How side chain changes in an antibody Fv play out against a YlmC/YmxH-family sporulation protein

The starting design is an antibody Fv, a VH and a VL domain, sitting on a sporulation protein of the YlmC/YmxH family from Eubacteriales. Both domains touch the target, meeting a surface built from strands and the loops between them. Everything here, structures and outcomes alike, was computed by a structure prediction model; nobody has measured binding. Residues are numbered sequentially along each chain, not by an antibody scheme.

Target sequence: MRFWELSNKDVINCKNGHRLGCVGDLEIDVCKLCITDFYVPTGGKYCGCLGKKSEYKIPVGAVIRIGVDSILVDIDEKKCLVK

Starting design: VH: QVQLVQSGGEVKKPGASVKVSCKASGYTSKSYFISWVRQAPGQGLEWMGWILVDFGVTNYEQKFQGRVTMTTDTSTGTAYMELRSLTSDDTAVYYCAREPPSAPSYFDDDDSDVWGQGTTVTVSS VL: DIQLTQSPDSLAVSLGERATINCKSSQSVYYESYEVDFLAWYQQKPGQPPKLLIYWGKHRASGVPDRFSGSGSGTDFTLTISSLQAEDVAVYYCQQDDDSGRTFGGGTKVDIK

Backbone model:
């Protein structure tokens, strides 16, 4: 799967049904050559627009399923919010 | 235009189960979920849970844990709510609703909610 | 768990006068990430399903008349009908969502005096 395709899916928190946005960035462990986290920007109509102030850092272990249109996660949104 | 059409009213005896269907017709957005809400005669609205239609993932209100099962049949676009071990306290109108897109999302242009017509369930001996 | 307490339980208002309905949350419903309160107002007319009026504390849903307005933030919210019309006779509910699900207030019945 290309990152572009992943980044076009809606991230949905199964805990509360909230649509958090789209994946805008990845954290990579370069030693293990693996993805460790997804970053989902907050604010505005466009992901990462208008002086991004915060984002959700979502560990890949919190991903439940990657579907055709959506990525289902199970997170505590307040604990995943980073500035 | 999305419409939610529910199955018809039912009369049940205590201890029985009821299964209410909710079919979406017309245009639907991608990824959505259906809430189930009930209303006893002369009482307020009571949220029972929701199901995320595309994944079949559910969240039940604590009061209904163990008595309710929400399912979806993706081939027909139909959601179901089954309530077991009925008592007279379960006499109510049961609604399905597509959650308003205005809960936290900025990405859905439709800010209208959609409700089924309601299904009356009467539990009497 | 978040509890919503509405007041009053019922309200009688003359046609054309202001109706004011309060909703108090046991915890803040403010969502810092989006800078909005996750509080909605629903109208339910006799014999009908509920209908969304207000979301995010103060944003009117499509097709809702300007006489309906929401205000407040955090834990204290108000629905105002600036000039009551005959078709506004209904029960009004506030609603929030959080990680444990959805909660409705107990409802406020609005009648014509």
């Amino acid at each position: 799967m290309r990152f572009w395709e992943l980044s076009n899916k809606d991230v949905i928190n199964c805990k509360n049904g909230h649509r958090l946005g789209c994946v805008g960035d990845l954290e990579i462990d370069v030693c293990k050559l693996c993805i460790t986290d997804f970053y989902v920007p907050t604010g505005g109509k466009y992901c990462g627009c208008l002086g991004k102030k915060s984002e959700y850092k979502i560990p890949v272990g919190a991903v439940i399923r990657i579907g055709v249109d959506s990525i289902l996660v199970d997170i505590d949104e307040k604990k995943c919010l980073v500035k | 235009q999305v419409q939610l059409v529910q199955s018809g009213g039912e009369v049940k005896k205590p201890g029985a189960s009821v299964k209410v269907s909710c079919k979406a017709s017309g245009y639907t957005s991608k990824s959505y979920f259906i809430s189930w809400v009930r209303q006893a005669p002369g009482q307020g609205l009571e949220w029972m849970g929701w199901i995320l239609v595309d994944f079949g993932v559910t969240n039940y209100e604590q009061k209904f844990q163990g008595r309710v099962t929400m399912t979806t049949d993706t081939s027909t676009g139909t959601a179901y709510m089954e309530l077991r071990s009925l008592t007279s306290d379960d006499t109510a109108v049961y609604y399905c609703a597509r959650e308003p897109p205005s809960a936290p999302s900025y990405f859905d242009d439709d800010d209208s909610d959609v409700w089924g017509q309601g299904t009356t369930v009467t539990v009497s001996s | 768990d978040i509890q919503l307490t509405q007041s009053p339980d019922s309200l009688a208002v003359s046609l054309g006068e202001r109706a004011t309905i309060n909703c108090k949350s046991s915890q803040s419903v403010y969502y810092e990430s989006y800078e909005v309160d996750f509080l909605a107002w629903y109208q339910q007319k006799p014999g009908q399903p509920p209908k969304l009026l207000i979301y995010w504390g103060k944003h009117r849903a499509s097709g809702v008349p300007d006489r309906f307005s929401g205000s407040g933030s955090g834990t204290d919210f108000t629905l105002t009908i600036s000039s009551l019309q005959a078709e506004d006779v209904a029960v009004y509910y506030c609603q929030q969502d959080d990680d444990s699900g959805r909660t409705f207030g107990g409802g406020t019945k609005v009648d014509i005096k």

In the starting model, VH Lys30 paired with target Asp10, and VH Phe55 lay across target Arg65, Gly67, Ser70 and Leu72. VH Leu52 sat on target Ile12, while VH Phe33 and Trp50 covered target Gly17. In CDR-H3, VH Asp108 formed a salt bridge with target Arg19. On the other side, VL Tyr31 and Phe38 rested on target His18, VL Ser33 hydrogen-bonded to target Tyr56, and VL Asp99 and Arg102 held target Asn16. Each step below was built on the best design so far, called the template.

Step 1 combined VH N59Q in CDR-H2 with VH S105R in CDR-H3. Predicted binding was unchanged, so the starting design remained the template. Ser105 had packed against target Arg19, but Arg105 only brushed it, perhaps because two positive charges repel. Gln59, like Asn59, made only light contact, near target Lys15.

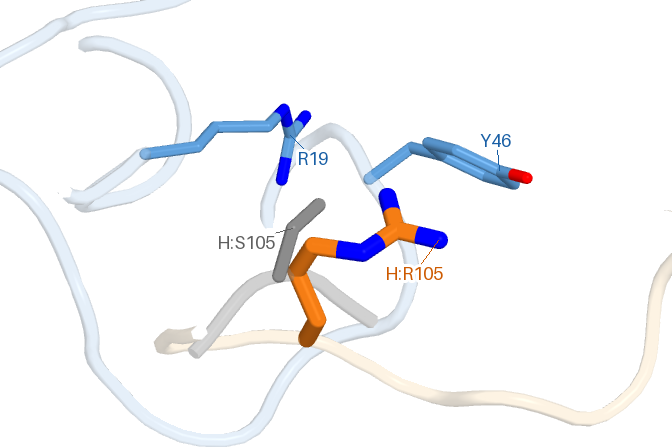
VH S105R beside target Arg19 and Tyr46, with the old side chain in gray, the new one in orange and the target's residues in blue. Throughout, dashed lines are the polar contacts of just the one model drawn; the text follows the consensus of the predictions, so the two can differ.

Step 2 joined VH D54E in CDR-H2 to VH Y106P in CDR-H3. Predicted binding was improved, and both changes entered the template. Asp54 had no lasting contact. Glu54 hydrogen-bonded to the backbone of target Val68, Asp69 and Ser70 and to the Ser70 side chain, despite sitting close to the like charge of Asp69. Its extra length probably provides the reach. Pro106 gave up Tyr106's light contacts with target Gly44 and Lys45, and the two changes were not tested apart.

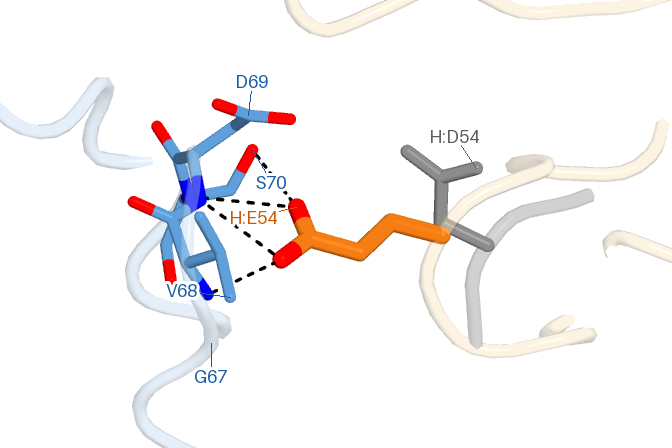
VH D54E with target Gly67, Val68, Asp69 and Ser70.

Step 3 brought together VH S31G in CDR-H1, VH F55M in CDR-H2 and VH D108G in CDR-H3. Predicted binding was reduced, and the template was kept. Gly31 lost the hydrogen bonds Ser31 had made to target Asp10 and Ser70. Met55 still covered target Arg65, Ser70 and Leu72 but no longer packed on Gly67. Losing a polar group and an aromatic ring together may explain the drop, though the three changes cannot be separated.

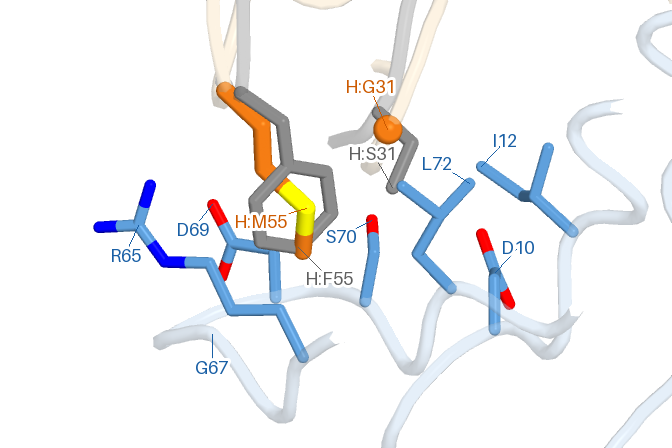
VH F55M and S31G with target Asp10, Ile12, Arg65, Gly67, Asp69, Ser70 and Leu72.

Step 4 paired VL Y34A in CDR-L1 with VL D99N in CDR-L3. The pair was predicted to be harmless, and the template did not change. Tyr34 had touched several target residues lightly, from His18 to Glu77, and Ala34 kept only a faint contact with Tyr56. Asn99 preserved the hydrogen bond to target Asn16, plausibly because it is as polar as Asp and nearly the same size.

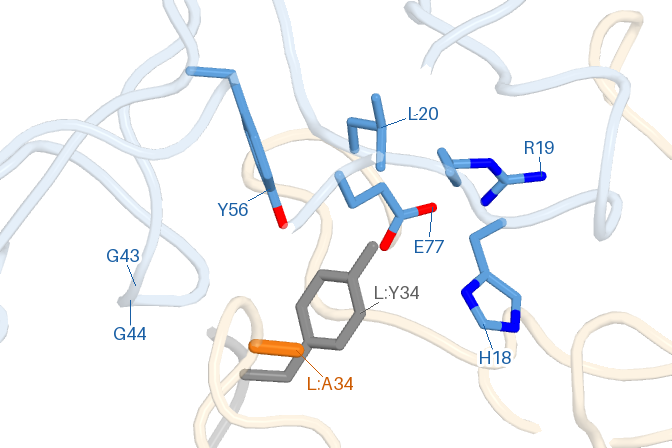
VL Y34A with target His18, Arg19, Leu20, Gly43, Gly44, Tyr56 and Glu77.

Step 5 was a single change, VH P101M in CDR-H3. Predicted binding was unchanged, and Pro101 stayed. The longer, flexible Met101 packed against target Arg19, where Pro101 had made only slight contact. The contacts do not show why this brought no predicted gain.

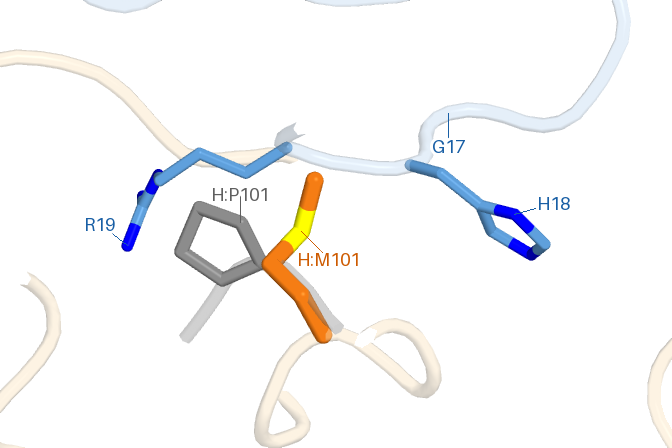
VH P101M with target Gly17, His18 and Arg19.

In step 6, VH S102E and P104Q in CDR-H3 were made along with VL S33Q in CDR-L1. Together they were predicted to be harmless, and none was carried forward. Glu102 and Gln104 touched the target as lightly as Ser102 and Pro104 had, mostly near Arg19. Gln33 kept both the hydrogen bond to target Tyr56 and the packing on Leu81, probably because it is still polar.

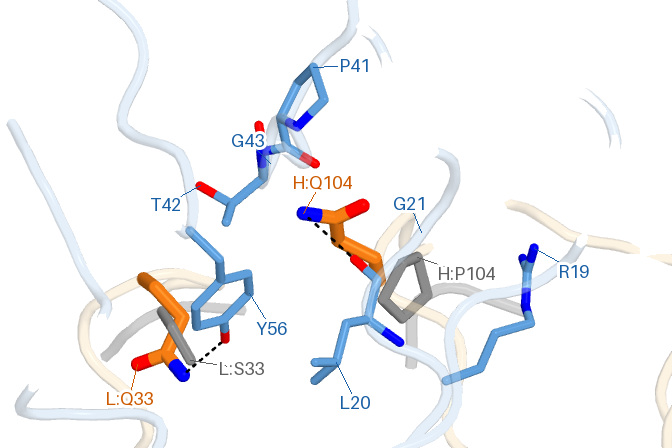
VH P104Q and VL S33Q with target Arg19, Leu20, Gly21, Pro41, Thr42, Gly43 and Tyr56.

Step 7 put VH P106A in CDR-H3 together with VL Y34F in CDR-L1. Predicted binding was unchanged, leaving the template as it was. Phe34 packed on target Tyr56, as one greasy ring on another might, but neighbouring VL Ser33 lost its hydrogen bond to that same tyrosine. Ala106 packed on target Arg19, which Pro106 had only grazed.

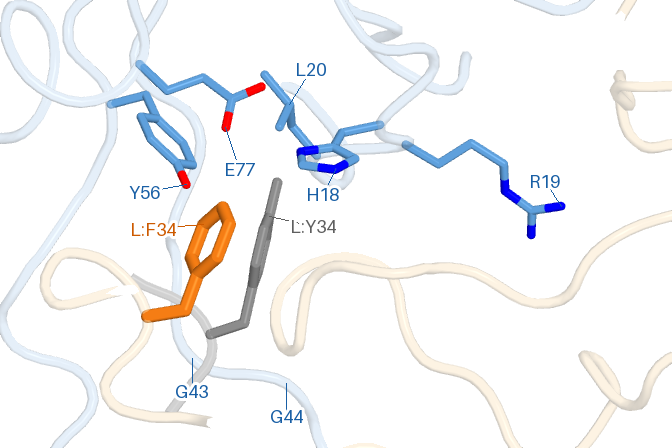
VL Y34F with target His18, Arg19, Leu20, Gly43, Gly44, Tyr56 and Glu77.

Step 8 coupled VH A103N in CDR-H3 with VL Y31A in CDR-L1. The combination was predicted to be harmless, and the template stood. Asn103 gained a hydrogen bond to the backbone of target Leu20, which Ala103 had no polar group to make. Ala31 lost Tyr31's packing on target His18. One contact may have paid for the other.

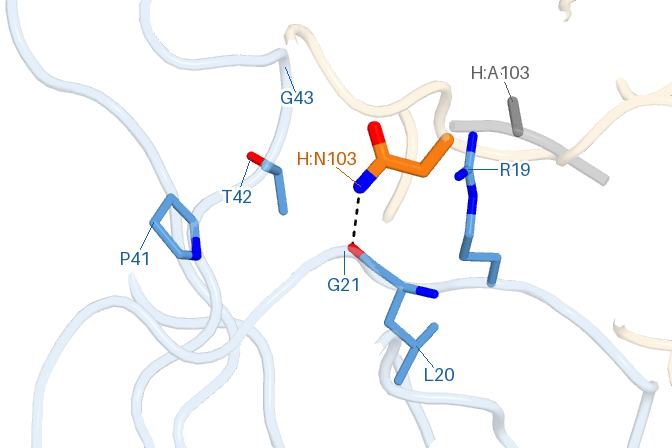
VH A103N with target Arg19, Leu20, Gly21, Pro41, Thr42 and Gly43.

Step 9 changed two neighbours in CDR-H2, VH E54M and F55L, plus VL Y34S in CDR-L1. Predicted binding was reduced, and all three were dropped. The model could no longer place this binder with confidence, so its new contacts cannot be read. What was at stake is clearer: Glu54's hydrogen bonds around target Val68 to Ser70, and Phe55's cover over Arg65 to Leu72. Met cannot replace a charged, hydrogen-bonding Glu, which may be part of the reason.

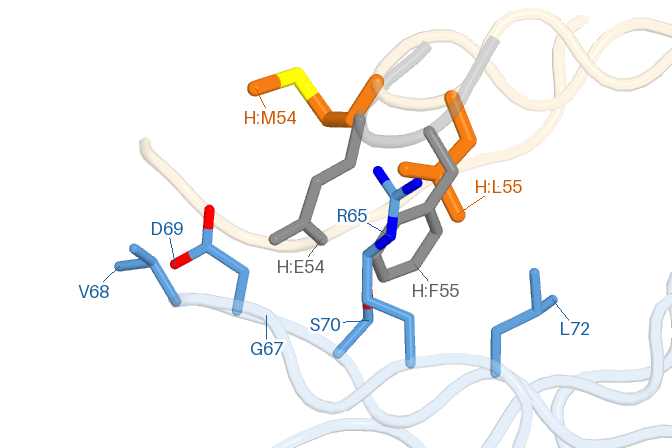
VH F55L and E54M with target Arg65, Gly67, Val68, Asp69, Ser70 and Leu72.

Step 10 made two changes in CDR-H3, VH P104S and P106D. Predicted binding was unchanged, and both prolines stayed in the template. Each had touched target Arg19 only lightly. Ser104 did the same, and Asp106 had no lasting contact. With so little held by either proline, there was probably little to lose.

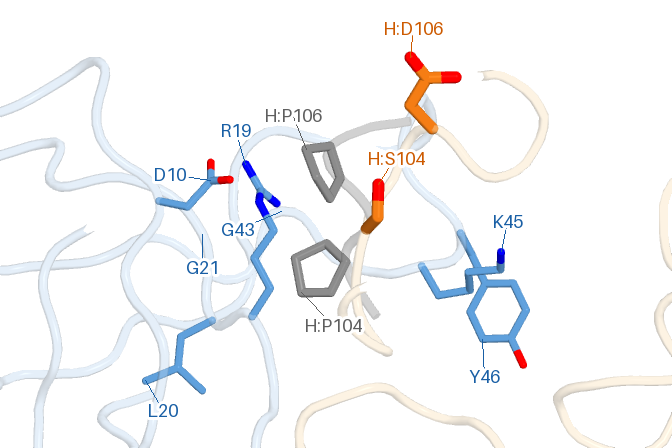
VH P104S and P106D with target Asp10, Arg19, Leu20, Gly21, Gly43, Lys45 and Tyr46.

Step 11 combined VH F55L in CDR-H2 with VH S105E in CDR-H3. Predicted binding was reduced, so the template was retained. Leu55 still packed on target Arg65 and Leu72, and its backbone hydrogen-bonded to Arg65, but the packing on Gly67 and Ser70 was gone. A smaller side chain without a ring likely covers less here. Glu105 brushed target Arg19 much as Ser105 had, though its share in the result is untested.

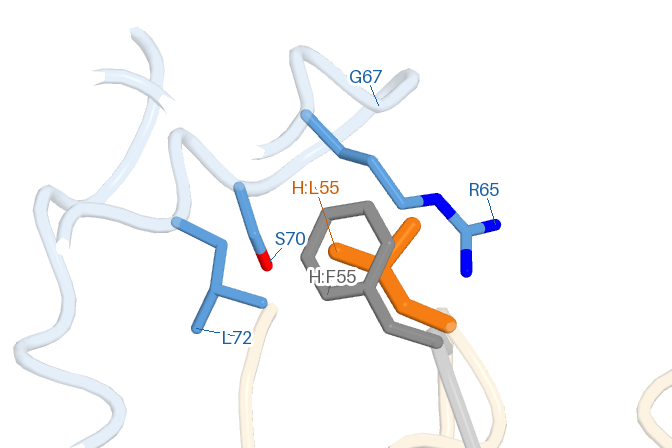
VH F55L with target Arg65, Gly67, Ser70 and Leu72.

Step 12 tested VH S29N in CDR-H1 alone. It was predicted to be harmless, and Ser29 remained. Asn29 packed on target Asp69, which Ser29 had scarcely reached, probably thanks to its larger size. The backbone of VH Lys30 also hydrogen-bonded to Asp69. The contacts do not explain why these additions made no difference.

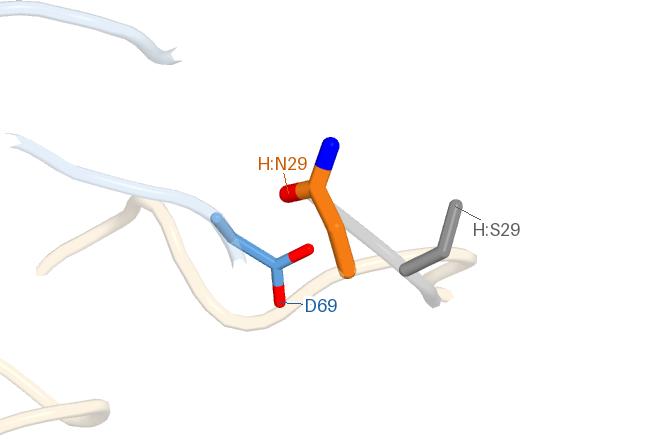
VH S29N with target Asp69.

Step 13 paired two CDR-L1 changes, VL Y34F and F38L. Predicted binding was improved, and both were carried into the template. Phe34 packed on target Leu20, Thr42, Gly43 and Tyr56, where Tyr34 had made only light contacts; a ring without the hydroxyl may suit this mostly uncharged patch. Leu38 gave up most of Phe38's contact with target His18. Y34F had made no difference beside P106A in step 7, so the credit belongs to the pair.

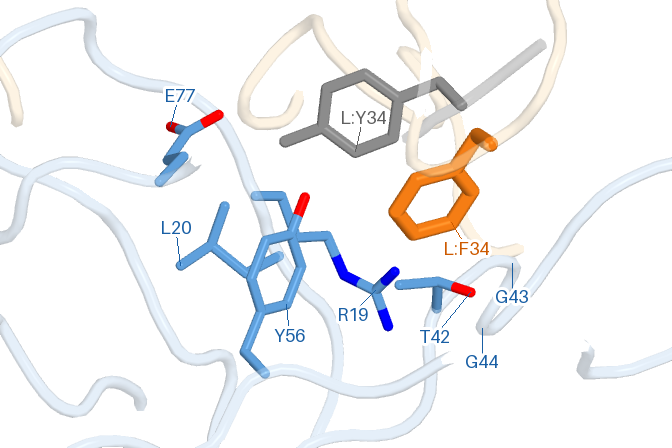
VL Y34F with target Arg19, Leu20, Thr42, Gly43, Gly44, Tyr56 and Glu77.

Step 14 joined VL E35W in CDR-L1 to VL H59D in CDR-L2. Predicted binding was unchanged, and neither was kept. Trp35 packed on target Gly43, and Asp59 formed a salt bridge with target Lys45, as opposite charges can. Meanwhile VL Phe34 lost its packing on target Thr42 and Tyr56, which may have cancelled the gains.

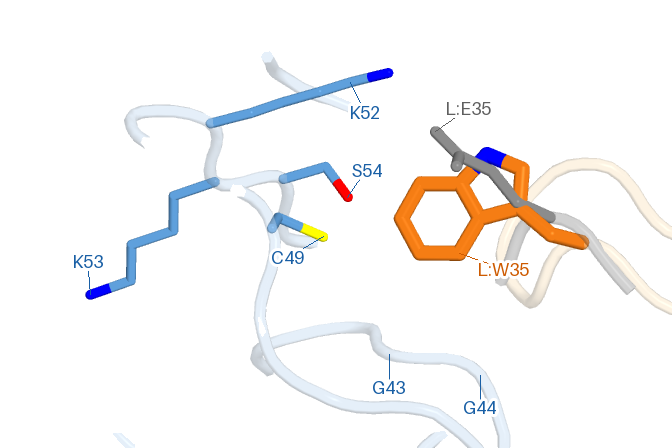
VL E35W with target Gly43, Gly44, Cys49, Lys52, Lys53 and Ser54.

Step 15 put VH D108S in CDR-H3 with VL F34Y in CDR-L1, the latter restoring the original tyrosine. The two were predicted to be harmless, and the template kept Asp108 and Phe34. Tyr34 hydrogen-bonded to the backbone of target Leu20 but no longer packed on Gly43 or Tyr56, possibly an even trade of polar for greasy contact. Ser108 made only light contact, as Asp108 had.

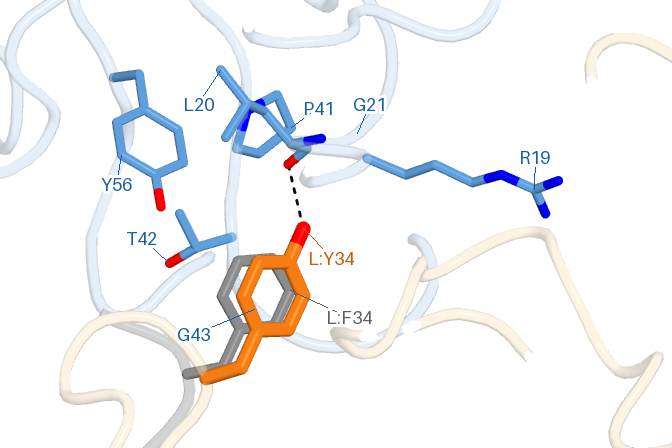
VL F34Y with target Arg19, Leu20, Gly21, Pro41, Thr42, Gly43 and Tyr56.

Step 16 grouped VH K30R in CDR-H1, VH P101D in CDR-H3 and VL S33Y in CDR-L1. Predicted binding was reduced, and the template was left alone. The whole binder also shifted on the target. Asp101 gained a salt bridge with target Arg19, yet Tyr33 lost the hydrogen bond to target Tyr56 that Ser33 had made. Tyrosine's bulk may not fit there, but the shift and the three simultaneous changes leave the cause open.

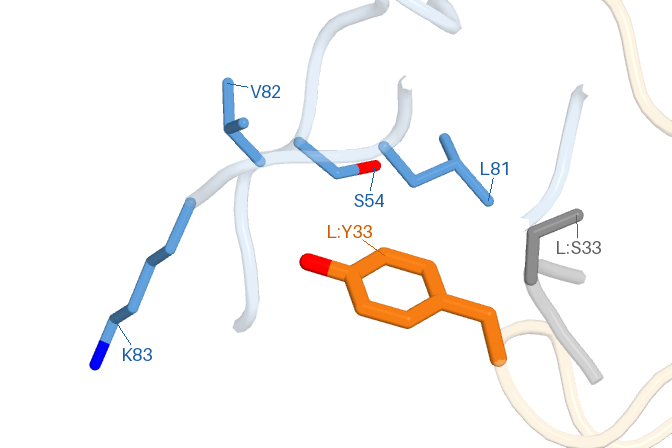
VL S33Y with target Ser54, Leu81, Val82 and Lys83, the old binder laid onto the new pose.

Step 17 changed one residue, VL D97L in CDR-L3. Predicted binding was improved, and Leu97 joined the template. Asp97 had only skimmed target His18; at Leu97 the backbone hydrogen-bonded to it. An uncharged, greasy side chain may simply suit this spot better than a charged one. VL Arg102 also gained a hydrogen bond to the backbone of target Asn16, while VL Asp99 lost its own to that residue.

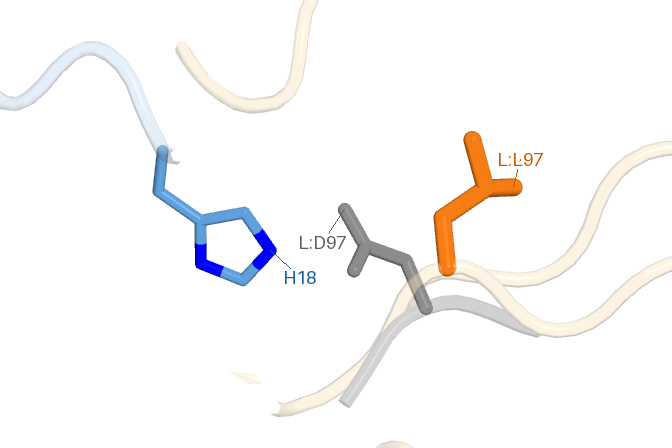
VL D97L with target His18.

Step 18 combined VH K30R and F33L in CDR-H1 with VH P104S in CDR-H3. Predicted binding was improved, and all three were adopted. The backbone of Arg30 hydrogen-bonded to target Asp69, where Lys30 had packed. Leu33 still packed on target Gly17, so a smaller greasy side chain seems sufficient there. Ser104 made only light contact. Elsewhere, VH Asp108 formed a salt bridge with target Arg19. No single change can claim the result.

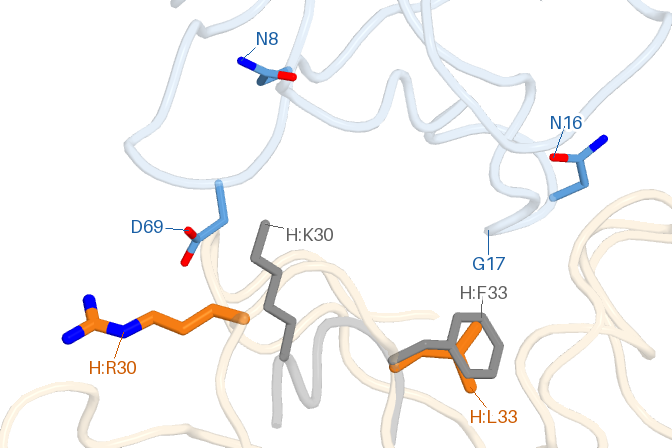
VH K30R and F33L with target Asn8, Asn16, Gly17 and Asp69.

That last template is the best design overall, with predicted binding far better than the start. It carries VH K30R, F33L, D54E, P104S and Y106P, and VL Y34F, F38L and D97L.

Final design: VH: QVQLVQSGGEVKKPGASVKVSCKASGYTSRSYLISWVRQAPGQGLEWMGWILVEFGVTNYEQKFQGRVTMTTDTSTGTAYMELRSLTSDDTAVYYCAREPPSASSPFDDDDSDVWGQGTTVTVSS VL: DIQLTQSPDSLAVSLGERATINCKSSQSVYYESFEVDLLAWYQQKPGQPPKLLIYWGKHRASGVPDRFSGSGSGTDFTLTISSLQAEDVAVYYCQQLDDSGRTFGGGTKVDIK

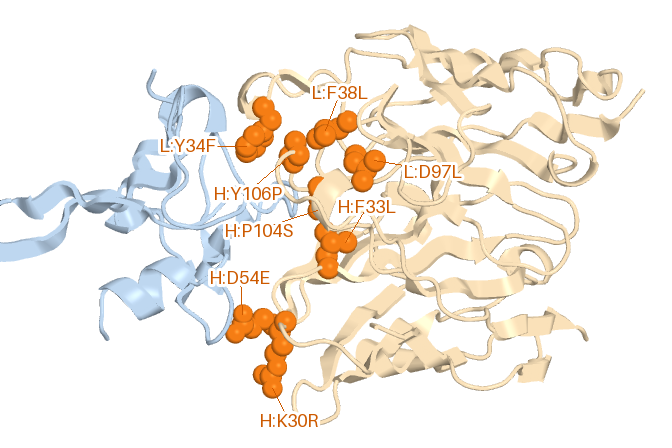
The whole final complex, with the target in pale blue, the binder in pale orange and the side chains that differ from the start as orange spheres.

So what does this target want from a binder? The predictions favor a firm CDR-H2 grip. At VH 55 they favor Phe over target Arg65, Gly67, Ser70 and Leu72: Met and Leu appeared only in steps with reduced predicted binding, though always with other changes. Beside it, VH 54 suits Glu, long and able to hydrogen-bond around target Val68 to Ser70; Asp was too short to hold on, and Met came in a losing group. At VH 33, a greasy side chain over target Gly17 is enough, and Leu serves. Arg at VH 30 appeared in one losing and one winning group, so it is acceptable rather than proven.

On the light chain, the clearest lesson is VL 97, where Leu beat Asp on its own near target His18. VL 33 favors a modest polar residue that can hydrogen-bond to target Tyr56: Ser and Gln both did, whereas Tyr lost that bond in a losing group. VL 34 is forgiving, but Phe packs well against target Leu20, Thr42 and Tyr56. Much of CDR-H3 from VH 101 to 106 tolerated change, so new contacts with target Arg19 there are not worth much by themselves. Above all, the predictions advise against trimming Phe55, giving up Glu54's hydrogen bonds, or putting a bulky ring at VL 33, with the caution that none of these three was tested alone.